Designing a nanobody against a bacterial contractile injection system tube protein

The target is the bacterial contractile injection system tube protein N-terminal domain-containing protein.

Target sequence, possibly a single domain: MAVLGSLEKMQILAYSDASFTTQLGPAFVVWINPASYTYKYKICYNNRQAQGSNGPSPDFNRIATDTVTLDLIFDGTGVVPSPNPSLLPPPNGIADQLAAFQKLVFDYNGTIHSPNYLWLSWGTLQFQCRLQSLGLDYTLFMPDGSPLRAKASCTFLGFTSEQQLAKEANNSSPDLSHLVTVKVGETLPNLCYRIYGTSLPYLRVAAVNGLSDFRNLKVGSQLLFPPLSEVPS

Starting nanobody, numbered sequentially rather than by an antibody scheme: EVQLVESGGGLVQPGGSLTLSCAASGFTFDIYPMAWYRQAPGKKRELVAGIYVSGSTYYMDSVKGRFTISRDNAKNSVYLQMNSLRAEDTAVYYCAAVTYWGGPYVYWGQGTLVTVSS

This is the structural model for those sequences.
Amino acid sequence: MAVLGSLEKMQILAYSDASFTTQLGPAFVVWINPASYTYKYKICYNNRQAQGSNGPSPDFNRIATDTVTLDLIFDGTGVVPSPNPSLLPPPNGIADQLAAFQKLVFDYNGTIHSPNYLWLSWGTLQFQCRLQSLGLDYTLFMPDGSPLRAKASCTFLGFTSEQQLAKEANNSSPDLSHLVTVKVGETLPNLCYRIYGTSLPYLRVAAVNGLSDFRNLKVGSQLLFPPLSEVPS
Amino acid sequence: EVQLVESGGGLVQPGGSLTLSCAASGFTFDIYPMAWYRQAPGKKRELVAGIYVSGSTYYMDSVKGRFTISRDNAKNSVYLQMNSLRAEDTAVYYCAAVTYWGGPYVYWGQGTLVTVSS
């Protein structure tokens, strides 16, 4: 019985397009948050574009090649309480949960001839990606051999579409400070992602702005986003 | 936008048969358990039958052996075959998509009326 608004749940949003505009139904919201996740940064340099041009320095492709690794637990022993007794009972075991998860993240989408595009969303983790690998470790078995628990070991590979790269090249200047007026529904991690291409410096941006309650930004207030090179790592 | 549209309701005599259909759109149909609910006048809405992603089924005790739920993922449709109908089966029948994860738990259709009377 989750109390609404008390615990941020990890969500996996599936999309039919690399620009993340057409969401394929509601989010897949985990019941049990991962115990941890590993975010691995990768710096890719592309020096060919800068040579012989009057354009800016080689672009960093950090976001497009980063990975997130985490484990999800599927438990069919009584994990899902019934907050509404009229709901369809969960089946014995975990087969339906895994089938739904696999269809969302792993199976081919015939319309796009690939697995779905995914957006991992959990607080500061905002990661546009696709599944790179899925491992399933089955445990706890019924007498008939059906598993009651599985651990899904997931590696997600980040990327940026060509369309998104073109928009970022047109709109961003990492050498400039940005002064941003907070709009309805905006959060500090989302603003950092829009301005810097990553949400990771949001606590440092909060410190620069003297924010003690960065989770509840005041609509209409102005926040300073310094150049990314000036945000302490 | 999620839409669930029921059809196939109507008037039928006791002992008769009826097939309800539900067409779904606006979401990834094949990752949702689907269910039929019913609500008789003055009574609470109750679960009648469900079909899981794996294809396994659930039935309330009073309809076991008489009703059969099925789904066609290629057509984004779910069906309820109702046989040996009784007066107590008279209700508005609702198609539903069900989730067990922290968001909305049930998406409802508009309902279709089934009347069993002589």
């Amino acid at each position: 019985m989750a109390v609404l608004g008390s615990l941020e749940k990890m969500q996996i949003l599936a999309y039919s397009d690399a620009s993340f505009t057409t969401q394929l139904g509601p989010a897949f919201v985990v019941w049990i948050n991962p115990a941890s996740y590993t975010y691995k940064y990768k710096i890719c340099y592309n020096n060919r574009q800068a040579q012989g041009s009057n354009g800016p320095s080689p672009d960093f492709n950090r976001i497009a090649t980063d990975t997130v690794t985490l484990d999800l637990i599927f438990d069919g022993t009584g994990v899902v309480p019934s907050p509404n007794p009229s709901l369809l009972p969960p089946p014995n075991g975990i087969a339906d949960q895994l089938a739904a998860f696999q269809k969302l993240v792993f199976d081919y989408n015939g319309t796009i001839h690939s697995p779905n595009y995914l957006w991992l969303s959990w607080g500061t983790l905002q990661f546009q990606c696709r599944l790179q690998s899925l491992g399933l470790d089955y445990t706890l078995f019924m007498p008939d051999g059906s598993p009651l628990r599985a651990k899904a070991s997931c590696t997600f590979l980040g990327f940026t579409s060509e369309q998104q790269l073109a928009k970022e090249a047109n709109n961003s200047s990492p050498d400039l400070s940005h002064l941003v007026t907070v709009k309805v529904g905006e959060t500090l991690p989302n603003l950092c992602y829009r301005i810097y291409g990553t949400s990771l410096p949001y606590l440092r941006v909060a410190a620069v702005n003297g924010l003690s309650d960065f989770r509840n930004l005041k609509v209409g207030s102005q926040l300073l986003f310094p150049p990314l090179s000036e945000v302490p790592s | 936008e999620v839409q669930l549209v029921e059809s196939g309701g109507g008037l039928v005599q006791p002992g008769g048969s009826l097939t309800l259909s539900c067409a779904a759109s606006g979401f990834t149909f094949d990752i949702y358990p689907m269910a039929w609910y019913r609500q008789a006048p003055g009574k609470k809405r109750e679960l009648v039958a469900g079909i899981y992603v794996s294809g396994s089924t659930y039935y309330m005790d009073s309809v076991k052996g008489r009703f059969t739920i099925s789904r066609d993922n290629a057509k984004n449709s779910v069906y309820l075959q109702m046989n040996s109908l009784r007066a107590e089966d008279t209700a508005v029948y609702y198609c539903a998509a069900v989730t067990y994860w922290g968001g909305p738990y049930v998406y409802w259709g508009q309902g279709t009326l089934v009347t069993v009377s002589s």

Every structure and outcome here is a computational prediction, with nothing measured in the lab.

1. We begin with p.Tyr52Met in the binder's CDR2, and predicted binding is weaker than that of the starting design, our first parent. Tyr52 lies against the target's Leu88, Pro91 and Asp96 and hydrogen-bonds to the backbone of its Pro89. The methionine design cannot be placed reliably, so we have no new contacts to read. Methionine has neither ring nor hydroxyl, which plausibly explains the loss. Tyrosine stays.

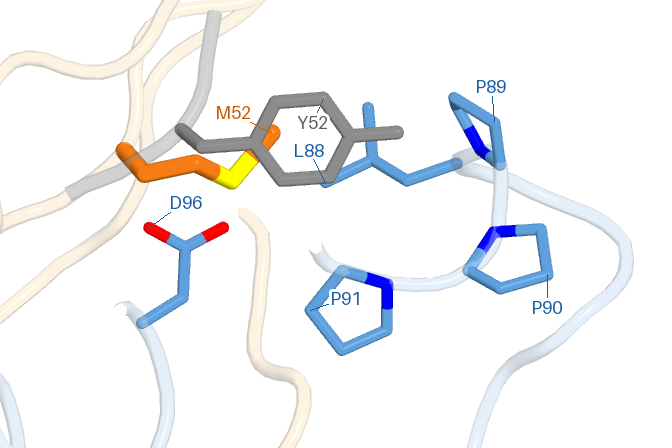
The site of p.Tyr52Met, with the old side chain gray, the new one orange, and target residues Leu88, Pro89, Pro90, Pro91 and Asp96 blue. These views use one predicted model apiece and draw its polar contacts as dashes; the text goes by what most predictions agree on, which may be fewer bonds.

2. As a result of p.Tyr105Trp in CDR3, predicted affinity holds. Tyr105 has no consistent partner, whereas the larger tryptophan reaches target Val29. The binder's Tyr32 also gains a hydrogen bond to the backbone of target Pro26, and its Pro33 meets target Leu88. These extra contacts bring no clear advantage, so we keep the parent.

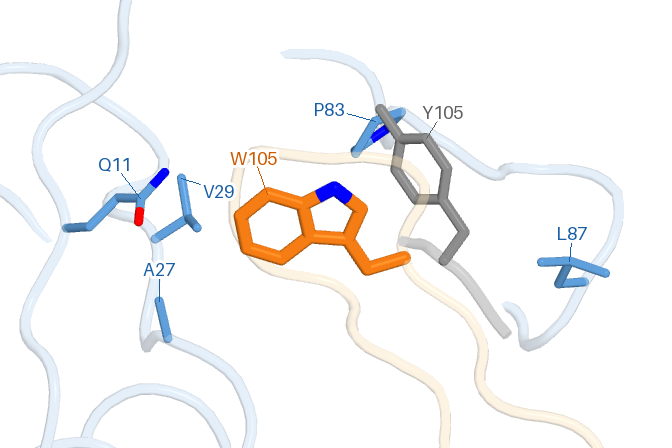
The site of p.Tyr105Trp, with target residues including Ala27, Val29 and Leu87.

3. Together, p.Asp30Ser in CDR1 and p.Trp101Leu in CDR3 appear detrimental to modelled binding. In the parent, Asp30 rests against target Lys103, an opposite charge, while Trp101 spreads over the target's Phe28, Trp31 and Gln97. No dependable complex emerges for the new design. Losing either the charge or the broad aromatic surface could be responsible, and we carry neither replacement forward.

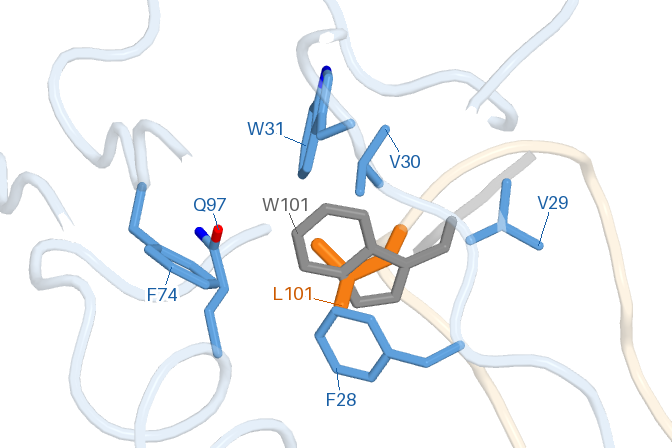
The site of p.Trp101Leu, with target residues including Phe28, Trp31 and Gln97.

4. In the p.Tyr100Met design, predicted recognition of the target is intact. This CDR3 tyrosine contacts the target's Leu88 and Pro90 and hydrogen-bonds to its Pro89 backbone. Methionine instead meets the target's Pro91, Asp96 and Gln97, while binder Tyr32 gains contact with target Gly25 and a hydrogen bond to the neighbouring Pro26 backbone. One set of interactions seems to compensate for the other, and the parent stays.

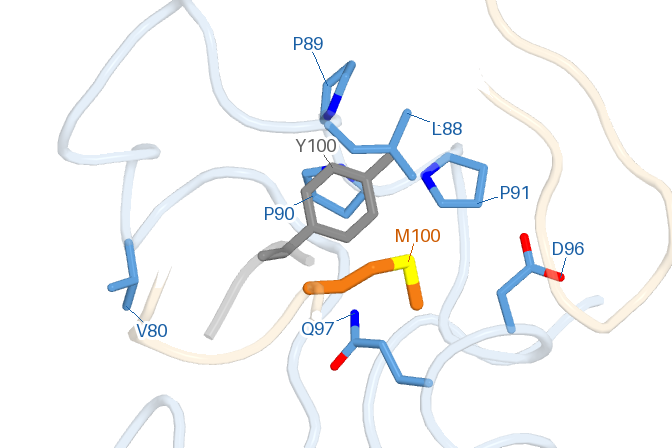
The site of p.Tyr100Met, with target residues including Leu88, Pro90, Pro91, Asp96 and Gln97.

5. With p.Ser56His in CDR2, the binder is predicted to match the parent. Ser56 only grazes target Asp96, and histidine finds no lasting contact. This position seems to have little to lose, and we leave it as serine.

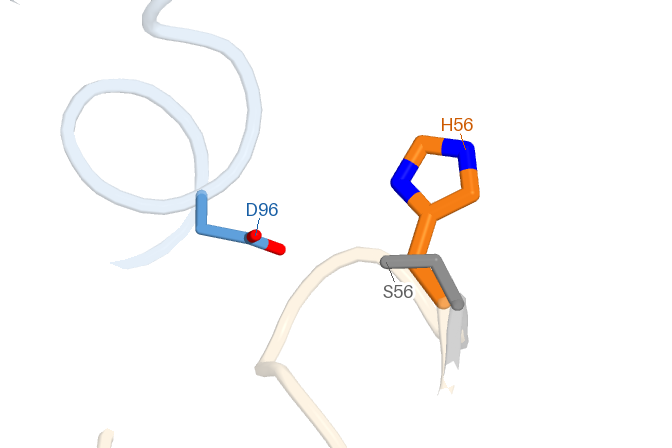
The site of p.Ser56His, with target Asp96.

6. Basically, p.Tyr32Gly in CDR1 pushes predicted binding downward. Tyr32 sits against target Pro26, and aromatic rings generally pair well with proline. Glycine removes that surface and may loosen the loop, although its complex is too uncertain to confirm either idea. The parent stands.

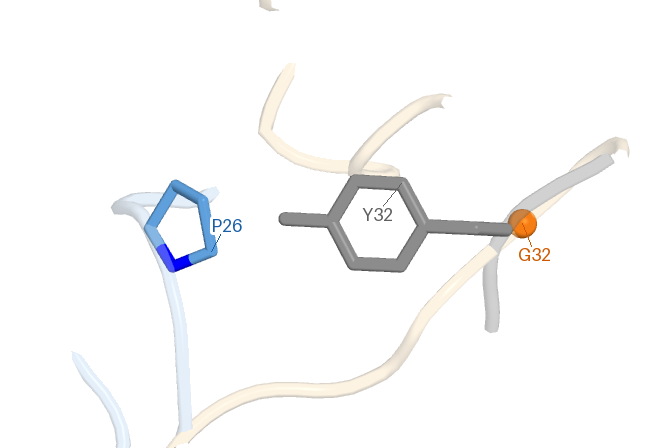
The p.Tyr32Gly design laid onto the parent's pose, with target Pro26.

7. Next comes p.Ser54Thr in CDR2, whose predicted binding is stronger than the parent's. Ser54 contacts target Asp96 and hydrogen-bonds to it through both backbone and side chain. Threonine does not show those bonds in this model, but it fits against both Ala95 and Asp96 on the target's helix, and binder Tyr100 gains a hydrogen bond to that aspartate. The added methyl group may improve the fit. This design becomes the parent.

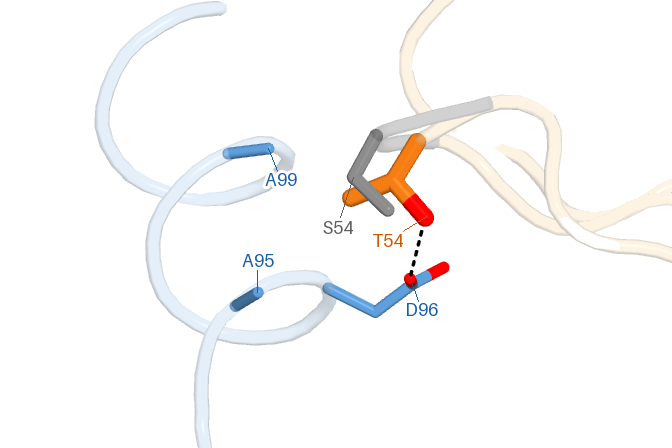
The site of p.Ser54Thr, with target Ala95, Asp96 and Ala99.

8. As a result of p.Thr99Ser and p.Tyr105Lys, both in CDR3, computed affinity increases. Binder position 99 has no persistent target contact before or after. Lys105, unlike the tyrosine, reaches target Leu87, presumably with the hydrocarbon part of its side chain. That contact is a tempting explanation, but Ser99 could influence the loop's shape, so we cannot divide the credit. Both join Thr54 in the new parent.

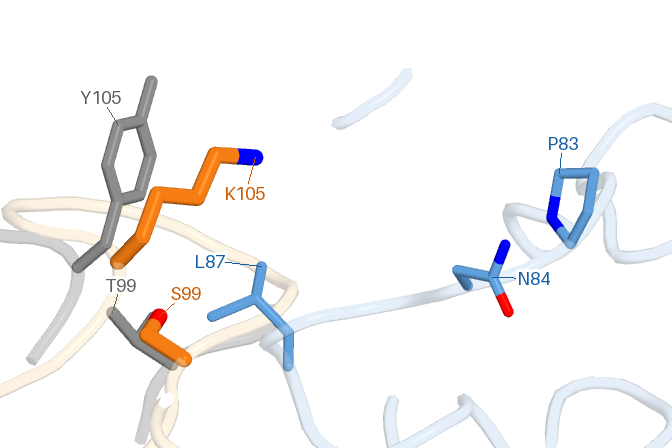
The sites of p.Tyr105Lys and p.Thr99Ser, with target Pro83, Asn84 and Leu87.

9. In CDR1, p.Thr28Gly appears detrimental to predicted binding. Thr28 hydrogen-bonds to the backbone of target Leu24, and glycine still makes a bond there through its own backbone. Elsewhere, a hydrogen bond from binder Thr54 to target Asp96, present in the current parent, disappears. A side chain at position 28 may help steady the binder, and we retain the parent.

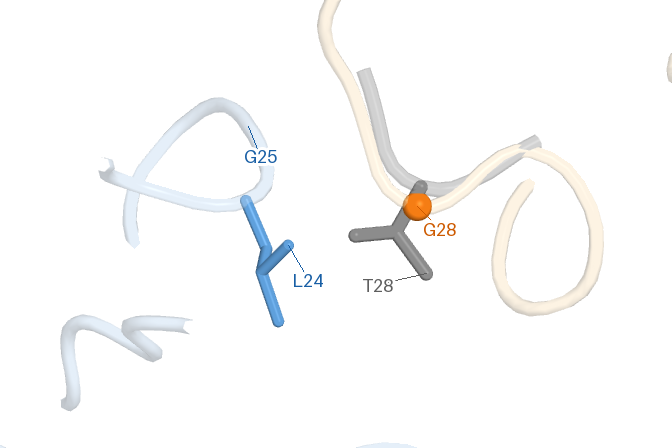
The site of p.Thr28Gly, with target Leu24 and Gly25.

10. In the p.Val53Tyr design, predicted recognition is far poorer. Val53, in CDR2, nestles against Asp96, Ala99, Ala100 and Lys103 of the target's helix, and its backbone hydrogen-bonds to that aspartate. With tyrosine, no trustworthy arrangement is found. The small alanines probably let the binder approach so closely that a bulky ring has no room. Valine stays.

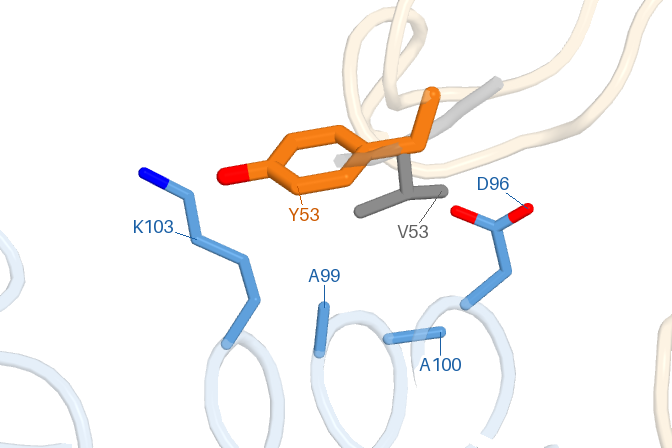
The site of p.Val53Tyr, with target Asp96, Ala99, Ala100 and Lys103.

11. With p.Tyr52Trp in CDR2 and p.Tyr107Val in CDR3, the binder is expected to underperform the parent by a wide margin. Tyr52 fits among the target's Leu88, Pro89, Pro91 and Asp96, hydrogen-bonding to the Pro89 backbone, while binder Tyr107 lies on target Pro26. The new complex is too uncertain to interpret. Given the earlier methionine result, position 52 may need tyrosine specifically, but losing the ring at 107 could matter too. We keep neither replacement.

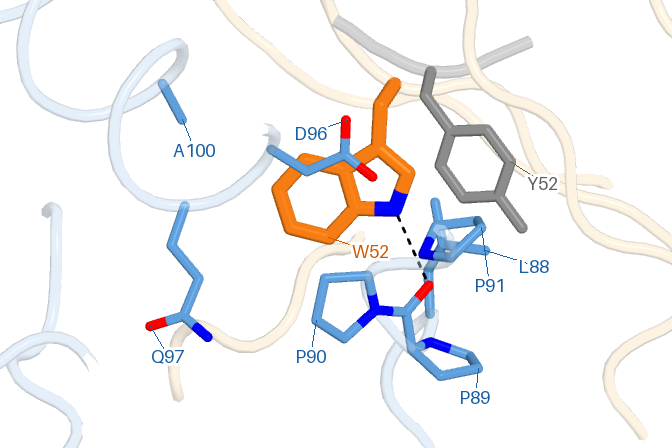
The site of p.Tyr52Trp, with target residues including Leu88, Pro89, Pro91 and Asp96.

12. Basically, p.Gly102Val in CDR3 leaves predicted binding about where it is. Glycine brushes the target's Ala27 and Val29, and valine brushes its Pro26 and Ala27. Binder Tyr107 loses contact with target Pro26 at no evident net cost. The parent is unchanged.

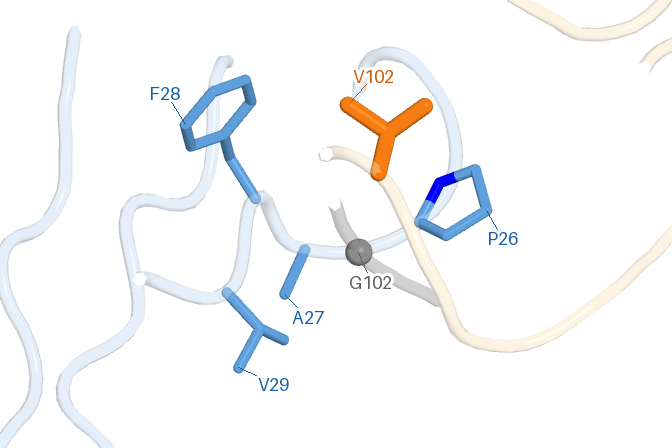
The site of p.Gly102Val, with target Pro26, Ala27, Phe28 and Val29.

13. At the same position we assess p.Gly102Ala, and its predicted binding is weaker than the parent's. Alanine trades glycine's glancing contacts for firmer contact with target Pro26, while binder Thr54 loses its hydrogen bond to target Asp96. That loss may contribute, but the local contacts do not explain why alanine fares worse when the larger valine is tolerated. Glycine stays.

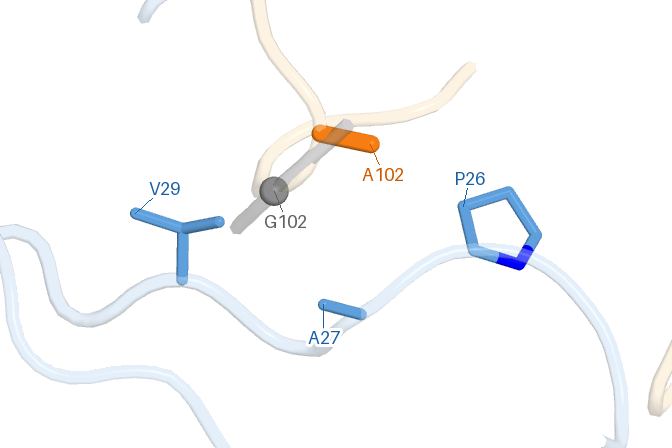
The site of p.Gly102Ala, with target Pro26, Ala27 and Val29.

14. As a result of p.Tyr32Ala in CDR1, predicted affinity decreases. Alanine scarcely reaches target Pro26, where the tyrosine rests. Binder Trp101 gains contact with target Trp31, but the binder's Ile31, Tyr52 and Val53 lose their packing against the target's Ala100, Pro89 and Asp96, respectively. Taken with the glycine result, this suggests that the ring at 32 helps seat the surrounding loops. We keep it.

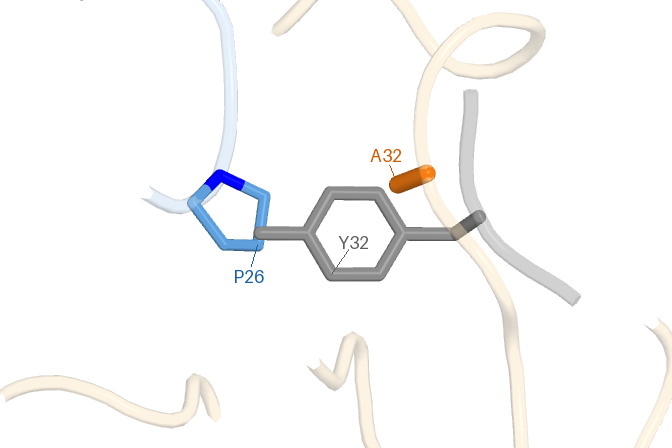
The site of p.Tyr32Ala, with target Pro26.

15. In CDR1, p.Thr28Leu appears beneficial to predicted binding. Threonine's hydrogen bond to the backbone of target Leu24 gives way to nonpolar packing against that residue. The binder's framework Val2 now meets target Pro26, while its Tyr32 loses that contact. Since glycine fares worse here and leucine better, this spot seems to reward hydrophobic surface. We keep the replacement.

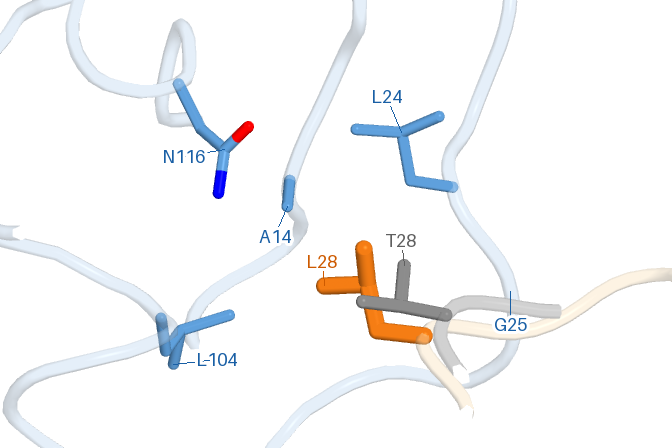
The site of p.Thr28Leu, with target residues including Ala14, Leu24 and Leu104.

Design 15 is the best overall, carrying p.Thr28Leu, p.Ser54Thr, p.Thr99Ser and p.Tyr105Lys. It is predicted to bind far better than the starting nanobody, with moderate confidence in the modelled interface.

Final sequence: EVQLVESGGGLVQPGGSLTLSCAASGFLFDIYPMAWYRQAPGKKRELVAGIYVTGSTYYMDSVKGRFTISRDNAKNSVYLQMNSLRAEDTAVYYCAAVSYWGGPKVYWGQGTLVTVSS

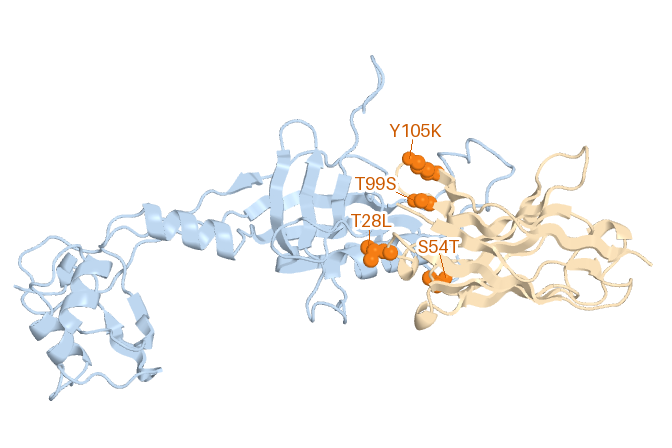
The whole final complex, with the target pale blue, the binder pale orange, and side chains that differ from the start as orange spheres.

So what does this target want? Against its helix, from Ala95 to Lys103, the predictions favor compact, branched side chains, the binder's Val53 and Thr54, with Asp30 and Ile31 alongside. At the target's loop from Leu88 to Pro91, they favor tyrosine at binder position 52, offering both a ring and a hydrogen bond. The binder's Tyr37, Leu47, Tyr58, Val98 and Tyr100 also gather around target Leu88, although of these only Tyr100 is tested, and it tolerates methionine.

Near the target's Leu24 to Phe28, the predictions favor a hydrophobic leucine at binder position 28, a retained ring at 32 and, less certainly, tryptophan at 101. The binder's Ser99 and Lys105 are supported only as a pair, and neither has a steady contact in the final model. The predictions argue against a bulky ring at binder position 53, giving up tyrosine at 52, very small residues at 32, glycine at 28 and alanine at 102.